# Fitting a minibinder to a HEPN domain

The surface covered here is a mostly helical patch on a HEPN domain-containing protein from Aquificota, where leucine, proline and aromatic side chains lie among charged and polar ones. A 73-residue minibinder meets it with strands and loops. All structures and outcomes below are computer predictions of binding, not measurements.

Target sequence: MPSFKDFEKIADCLEEQSRIFPQSQREVALRRAISTIYYGVFWELRDRLRKRGHKIRERQPHSKILKILSTDFPEIHPLMEELKRWRELADYQSNWKPDLKKFLQVKYLAKLILEGV

Starting binder: MIYQTGRIYKSNGKVTVIFTVDDDVPDEELEGIPLVMAVTIESEDDIDKALELVKEKYGFTLTKEQVKIIIVQ

The two are predicted to dock like this:
């Protein structure tokens, strides 16, 4: 099963390669890199929470993970909500502009989340 | 100049403020700046305590004039 480290490696490669792309392609690569970090955290949390005995179905697992965090990891829940906000911006907000600063903030947020679960 | 945006999340009786670097901060000023800072406070009204905790936890000083606060939800 892919770990967060696998997702992080791919996200890092996307960011590195984005530096030589034209601006529009660089934006796509950075948006994908940010989204990839989000899913890396999601996969890792799902695995860790399942190992703790939580039942997380393959359907609608995002909301279940957030509910478990709100109950069992209340200091982590807002961090995951913030990470979800970054992913939604990267995936859906055409006016939002990604850059290296934003990517690094997303990676640091991911680190904070995974250190606490 | 606004350096950070603090987003307030209220969850299960706890209030977390998450500070991220504002878009207006130039890339060359990012070295040495904590990219994400998170602290827990008793009430969303206690921004002074949040700034004090940021200084204690991260060693980084922010004033009220340097931050923009957004309450989430």
């Amino acid at each position: 099963m892919p770990s967060f480290k696998d997702f992080e490696k791919i996200a890092d490669c996307l960011e590195e390669q984005s530096r030589i792309f034209p601006q529009s392609q660089r934006e796509v690569a950075l948006r994908r890199a940010i989204s990839t970090i989000y899913y890396g955290v999601f996969w890792e949390l799902r695995d860790r929470l399942r190992k703790r005995g939580h039942k997380i179905r393959e359907r609608q697992p995002h909301s279940k993970i957030l509910k478990i965090l709100s109950t069992d990891f209340p200091e982590i829940h807002p961090l995951m909500e913030e990470l979800k906000r970054w992913r939604e911006l990267a995936d859906y907000q055409s006016n939002w502009k990604p850059d290296l600063k934003k990517f690094l903030q997303v990676k640091y947020l991911a680190k904070l989340i995974l250190e606490g679960v | 100049m606004i350096y950070q945006t603090g987003r307030i999340y209220k969850s299960n009786g706890k209030v977390t403020v998450i500070f991220t670097v504002d878009d207006d901060v130039p890339d060359e000023e990012l070295e040495g700046i904590p990219l994400v800072m998170a602290v827990t406070i008793e009430s969303e009204d206690d921004i002074d305590k949040a700034l004090e905790l940021v200084k204690e936890k991260y060693g980084f000083t922010l004033t009220k004039e340097q931050v923009k606060i957004i309450i989430v939800q």

Each trial mutates the incumbent, the best design so far.

## Trial 1

Q: What does the loop mutation D27E do?

A: It is expected to help, and is kept. Binder Asp27 only grazes target Lys101, whereas Glu27 rests against target Leu100. The extra methylene probably supplies reach without changing the charge.

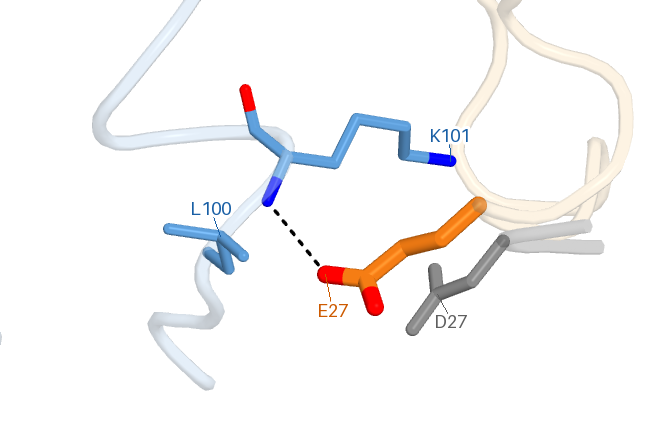
D27E near target Leu100 and Lys101, with the old side chain gray, the new one orange and target residues blue. Throughout, dashed lines are the polar contacts of just the one model drawn; some don't hold up in repeat predictions, and the text doesn't count them.

## Trial 2

Q: How does I2V, near the binder's N-terminus, fare?

A: Predicted binding is about the same, so the incumbent stays. Neither side chain steadily touches the target, although binder Ser11 loses a hydrogen bond to target His77.

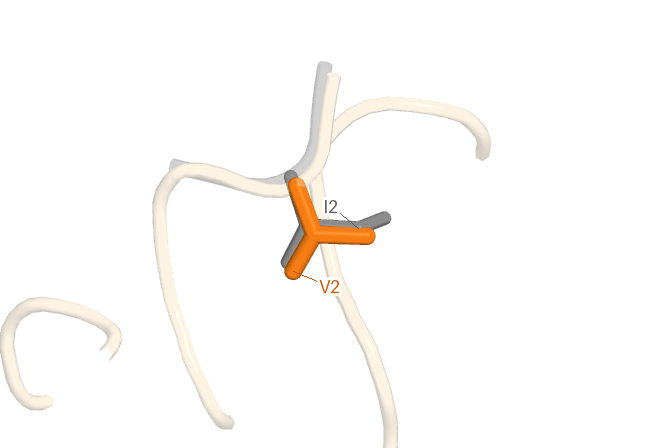
I2V, with no target residue close enough to draw.

## Trial 3

Q: What happens with the loop mutations E27Q and L35A?

A: They are expected to hurt badly. In the incumbent, Glu27 meets target Leu100, and Leu35 lies against target Leu104, Gln105 and Tyr108. The mutant cannot be placed reliably. Losing leucine's nonpolar bulk is a plausible cause, but E27Q may contribute.

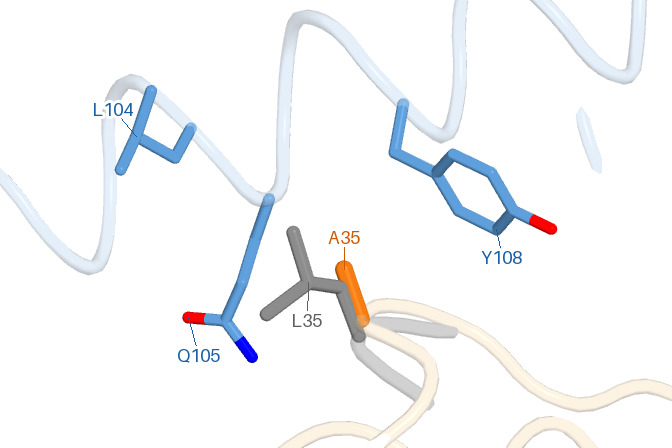
L35A beside target Leu104, Gln105 and Tyr108.

## Trial 4

Q: What about V21P in strand 2, with D23E in the following loop?

A: The pair is expected to hurt. Binder Val21 hydrogen-bonds through its backbone to target Gln105, which proline, lacking an amide hydrogen, merely brushes. Binder Glu23 loses Asp23's backbone bond to target Lys101 and salt bridge to Lys102. Neighboring backbone bonds to Lys101 also vanish, suggesting a displaced loop.

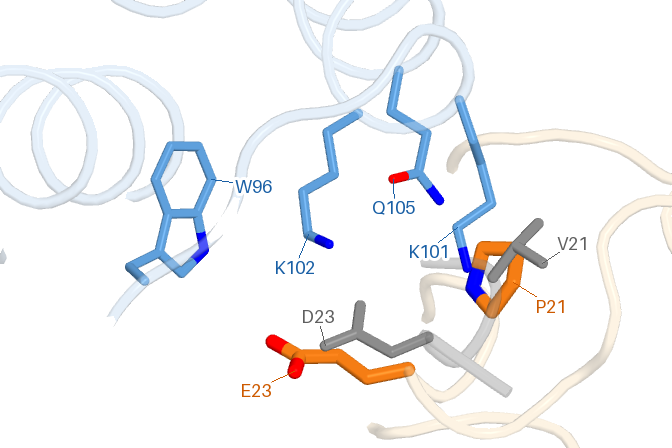
V21P and D23E with target Trp96, Lys101, Lys102 and Gln105.

## Trial 5

Q: How does L30R, in a loop, compare?

A: Arginine is expected to hurt. It trades binder Leu30's packing against target Lys101 for a salt bridge to target Asp99. Other contacts appear too, but binder Val21 loses hold of target Lys101 and Gln105, which may outweigh the gains.

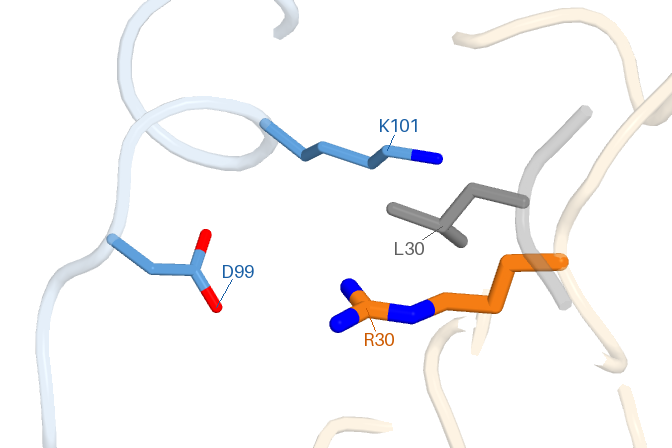
L30R near target Asp99 and Lys101, with the old binder laid onto the new pose.

## Trial 6

Q: What if strand 1 swaps residues through R7Y and Y9R?

A: The swap is expected to hurt. Binder Tyr7 lies against target Glu82 and Arg85, removing a like-charge pairing with the latter. Binder Arg9 keeps tyrosine's packing partners and forms salt bridges to target Glu81 and Glu82, but now sits near Arg85 itself. An aromatic ring may suit position 9 better, though neither mutation is tested alone.

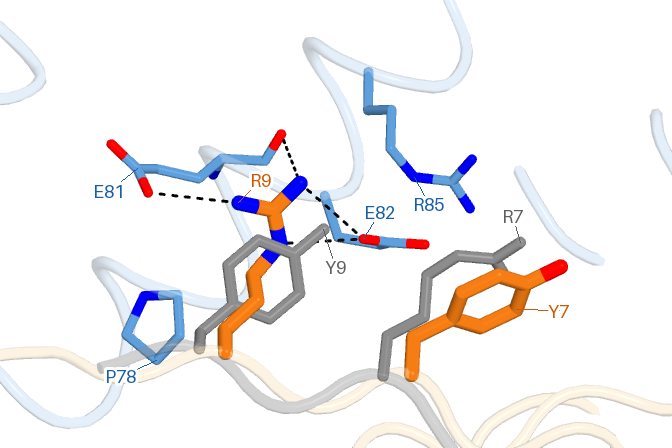
R7Y and Y9R with target Pro78, Glu81, Glu82 and Arg85.

## Trial 7

Q: What does L30V do in its loop?

A: Little change is expected, and the incumbent stands. Valine still leans on target Lys101, so a smaller nonpolar side chain seems sufficient.

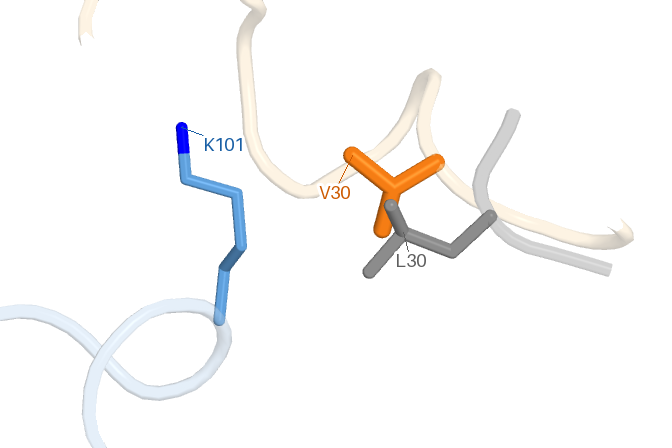
L30V beside target Lys101.

## Trial 8

Q: How do I18L in strand 2 and V25I in a loop fare?

A: Together they are expected to hurt greatly. Binder Leu18 keeps target Leu79 and Glu82 but loses Pro78. The binder's backbone also loses hydrogen bonds from position 25 to target Lys101 and from Val21 to target Gln105. Even conservative changes of shape can apparently upset the fit.

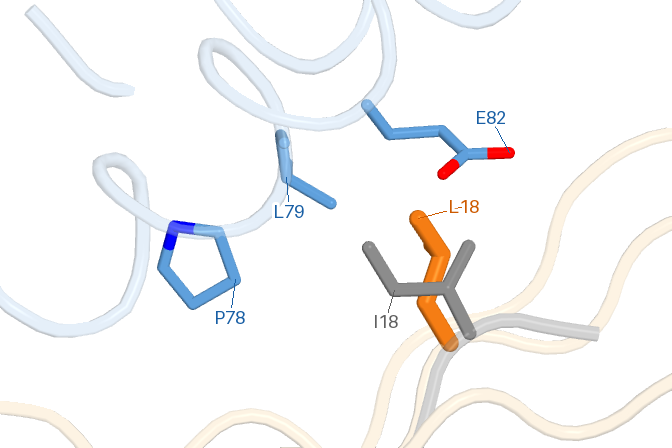
I18L with target Pro78, Leu79 and Glu82.

## Trial 9

Q: What comes of G6A in strand 1, plus D45N and F60Y in loops?

A: The trio is expected to help, and joins the incumbent. None of these positions steadily touches the target before or after, so contacts do not explain the gain.

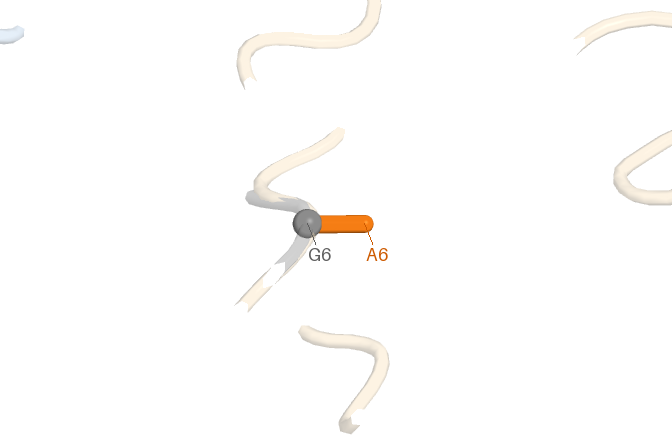
G6A, with no target residue near enough to show.

## Trial 10

Q: What about Y9W in strand 1 with the loop mutation L35V?

A: This combination is expected to hurt. Binder Trp9 retains tyrosine's contacts, including the hydrogen bond to target Glu82, while the shorter Val35 no longer reaches target Leu104. That gap may be responsible, but the bulkier ring cannot be ruled out.

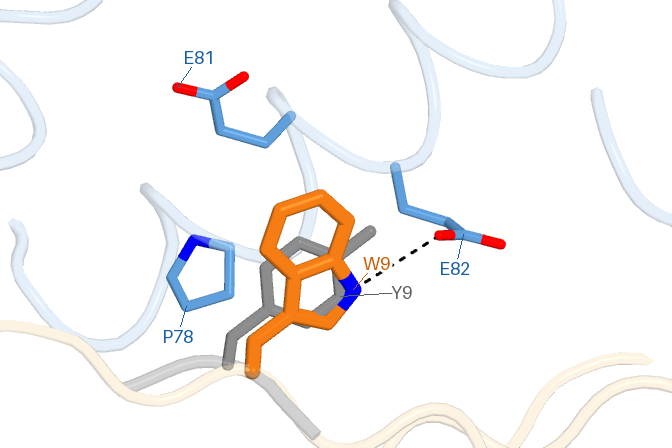
Y9W with target Pro78, Glu81 and Glu82.

## Trial 11

Q: What do the loop mutations Y3R and D24S bring?

A: They are expected to help, and both carry forward. Binder position 3 has no lasting target contact, and position 24 only skims target Lys101 either way. The binder becomes less negative, but its contacts offer no clear explanation.

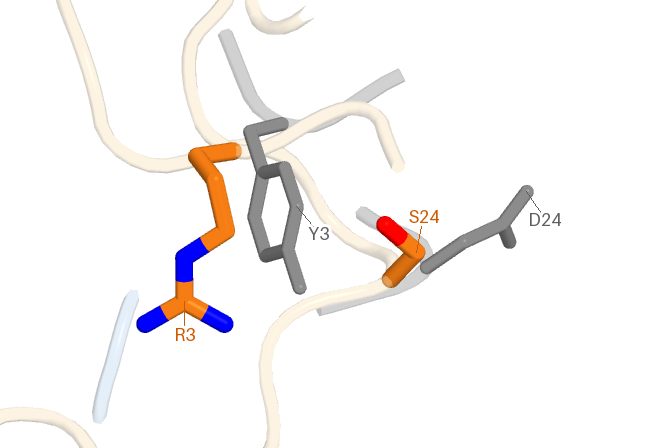
D24S and Y3R, with no target residue close enough to draw.

## Trial 12

Q: How does S11N, in strand 1, compare?

A: It is expected to be roughly neutral, and is not kept. Slight contact with target His77 gives way to a hydrogen bond with the backbone of target Pro74, which perhaps only repays the cost of displacing water.

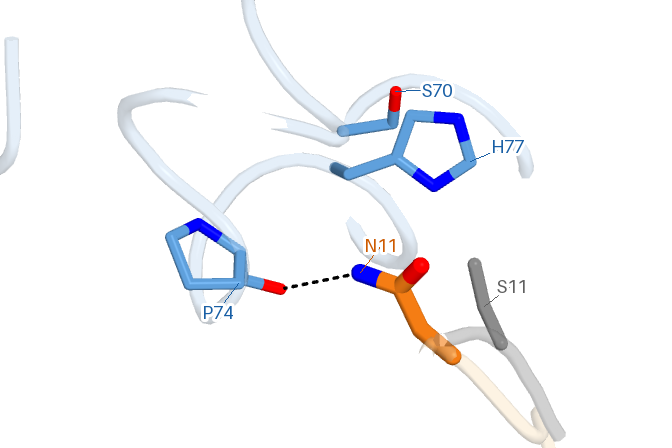
S11N near target Ser70, Pro74 and His77.

## Trial 13

Q: What does the loop mutation L30R do in the present incumbent?

A: Here it is expected to hurt severely. Arginine hardly reaches target Lys101, where leucine packed, and binder Val21 again loses target Lys101 and Gln105. The repetition suggests that arginine disturbs this part of the interface.

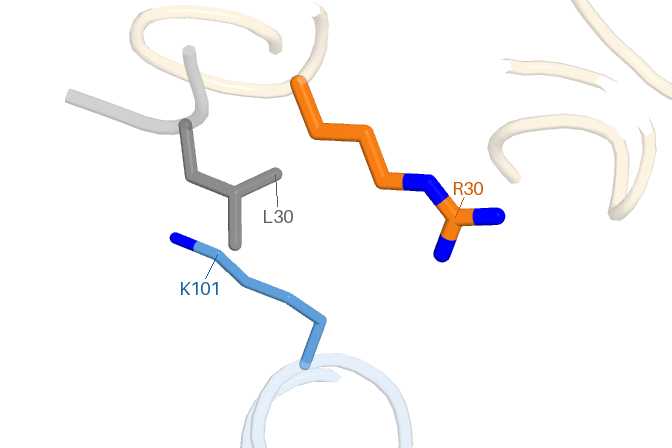
L30R beside target Lys101.

## Trial 14

Q: What follows from V21P in strand 2, V25D in a loop and K49E in helix 1?

A: The set is expected to hurt greatly, and no dependable bound arrangement emerges. The incumbent's Val21 and Val25 make backbone bonds to target Gln105 and Lys101, respectively, while its Lys49 has no steady contact. Proline is again a suspect, though never isolated.

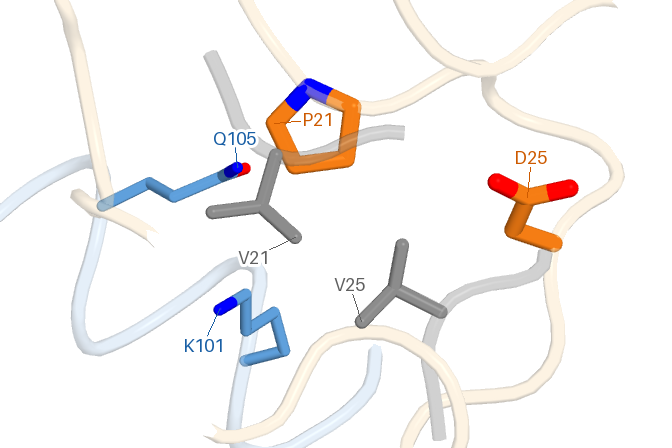
V21P and V25D with target Lys101 and Gln105.

## Trial 15

Q: How do R7H in strand 1 and N12H in a loop fare?

A: The prediction hardly moves, so the incumbent remains. Binder His7 gives up a salt bridge to target Glu82 but replaces a like-charge pairing with target Arg85 by a hydrogen bond. Binder His12 loses asparagine's bond to the backbone of target Ser70. Gains and losses may cancel.

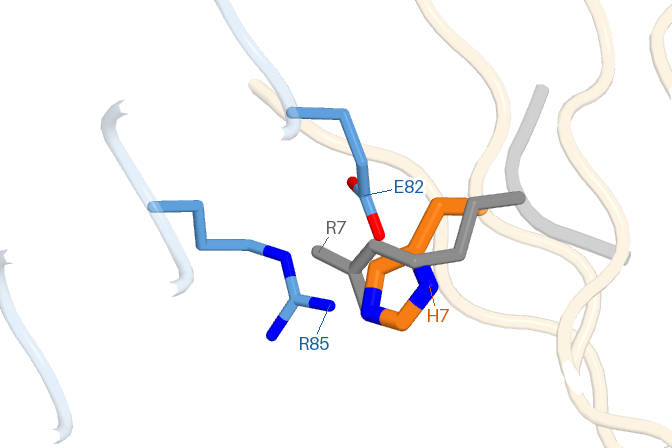
R7H with target Glu82 and Arg85.

## Trial 16

Q: What happens with V17A and V21I, both in strand 2?

A: The pair is expected to help, and is adopted. Binder Ile21 preserves valine's packing against target Lys101 and Gln105 and its backbone bond to Gln105, while position 17 makes no steady contact. Isoleucine may fill the site better, but the credit cannot be divided.

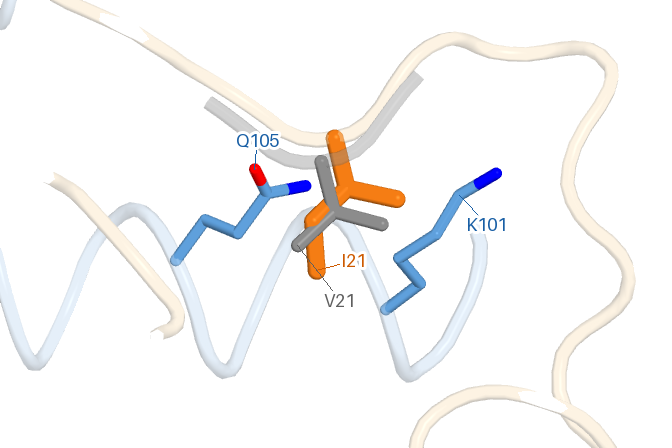
V21I with target Lys101 and Gln105.

## The resulting design

The best design comes from trial 16 and carries Y3R, G6A, V17A, V21I, D24S, D27E, D45N and F60Y. Its predicted binding is far better than the starting design's, and its interface is modelled with confidence.

Final binder: MIRQTARIYKSNGKVTAIFTIDDSVPEEELEGIPLVMAVTIESENDIDKALELVKEKYGYTLTKEQVKIIIVQ

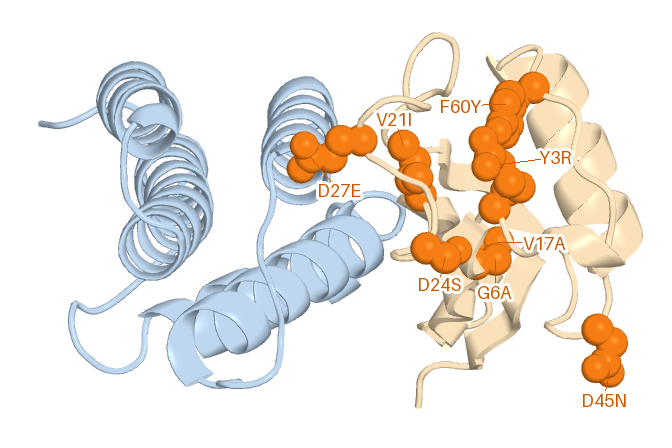
The final complex, with the target pale blue, the binder pale orange and side chains that differ from the start as orange spheres.

## What this target wants

The predictions favor a binder whose backbone grips target Lys101 through positions 22, 23 and 25, and target Gln105 through position 21, while binder Asp23 pairs with target Lys102. Around that grip they favor a branched nonpolar residue at binder position 21, leucine or valine at 30, and glutamate over aspartate at 27.

Nonpolar packing carries much of the remaining modelled interface. Binder Leu35 and Val36 together cover target Leu104, Tyr108, Leu109 and Leu112. Binder Tyr9 and Ile18 sit over target Pro78 and Glu82, with the tyrosine adding a hydrogen bond. Binder positions 7, 11 and 12 appear to tolerate some other polar residues.

The clearest thing to avoid, by these predictions, is arginine at binder position 30. Proline at 21, smaller side chains at 35, replacements for Tyr9 and changes at 18 or 25 also look unfavorable, though they appear only in combinations. New salt bridges do not guarantee better predicted binding, while mutations away from the interface can improve it.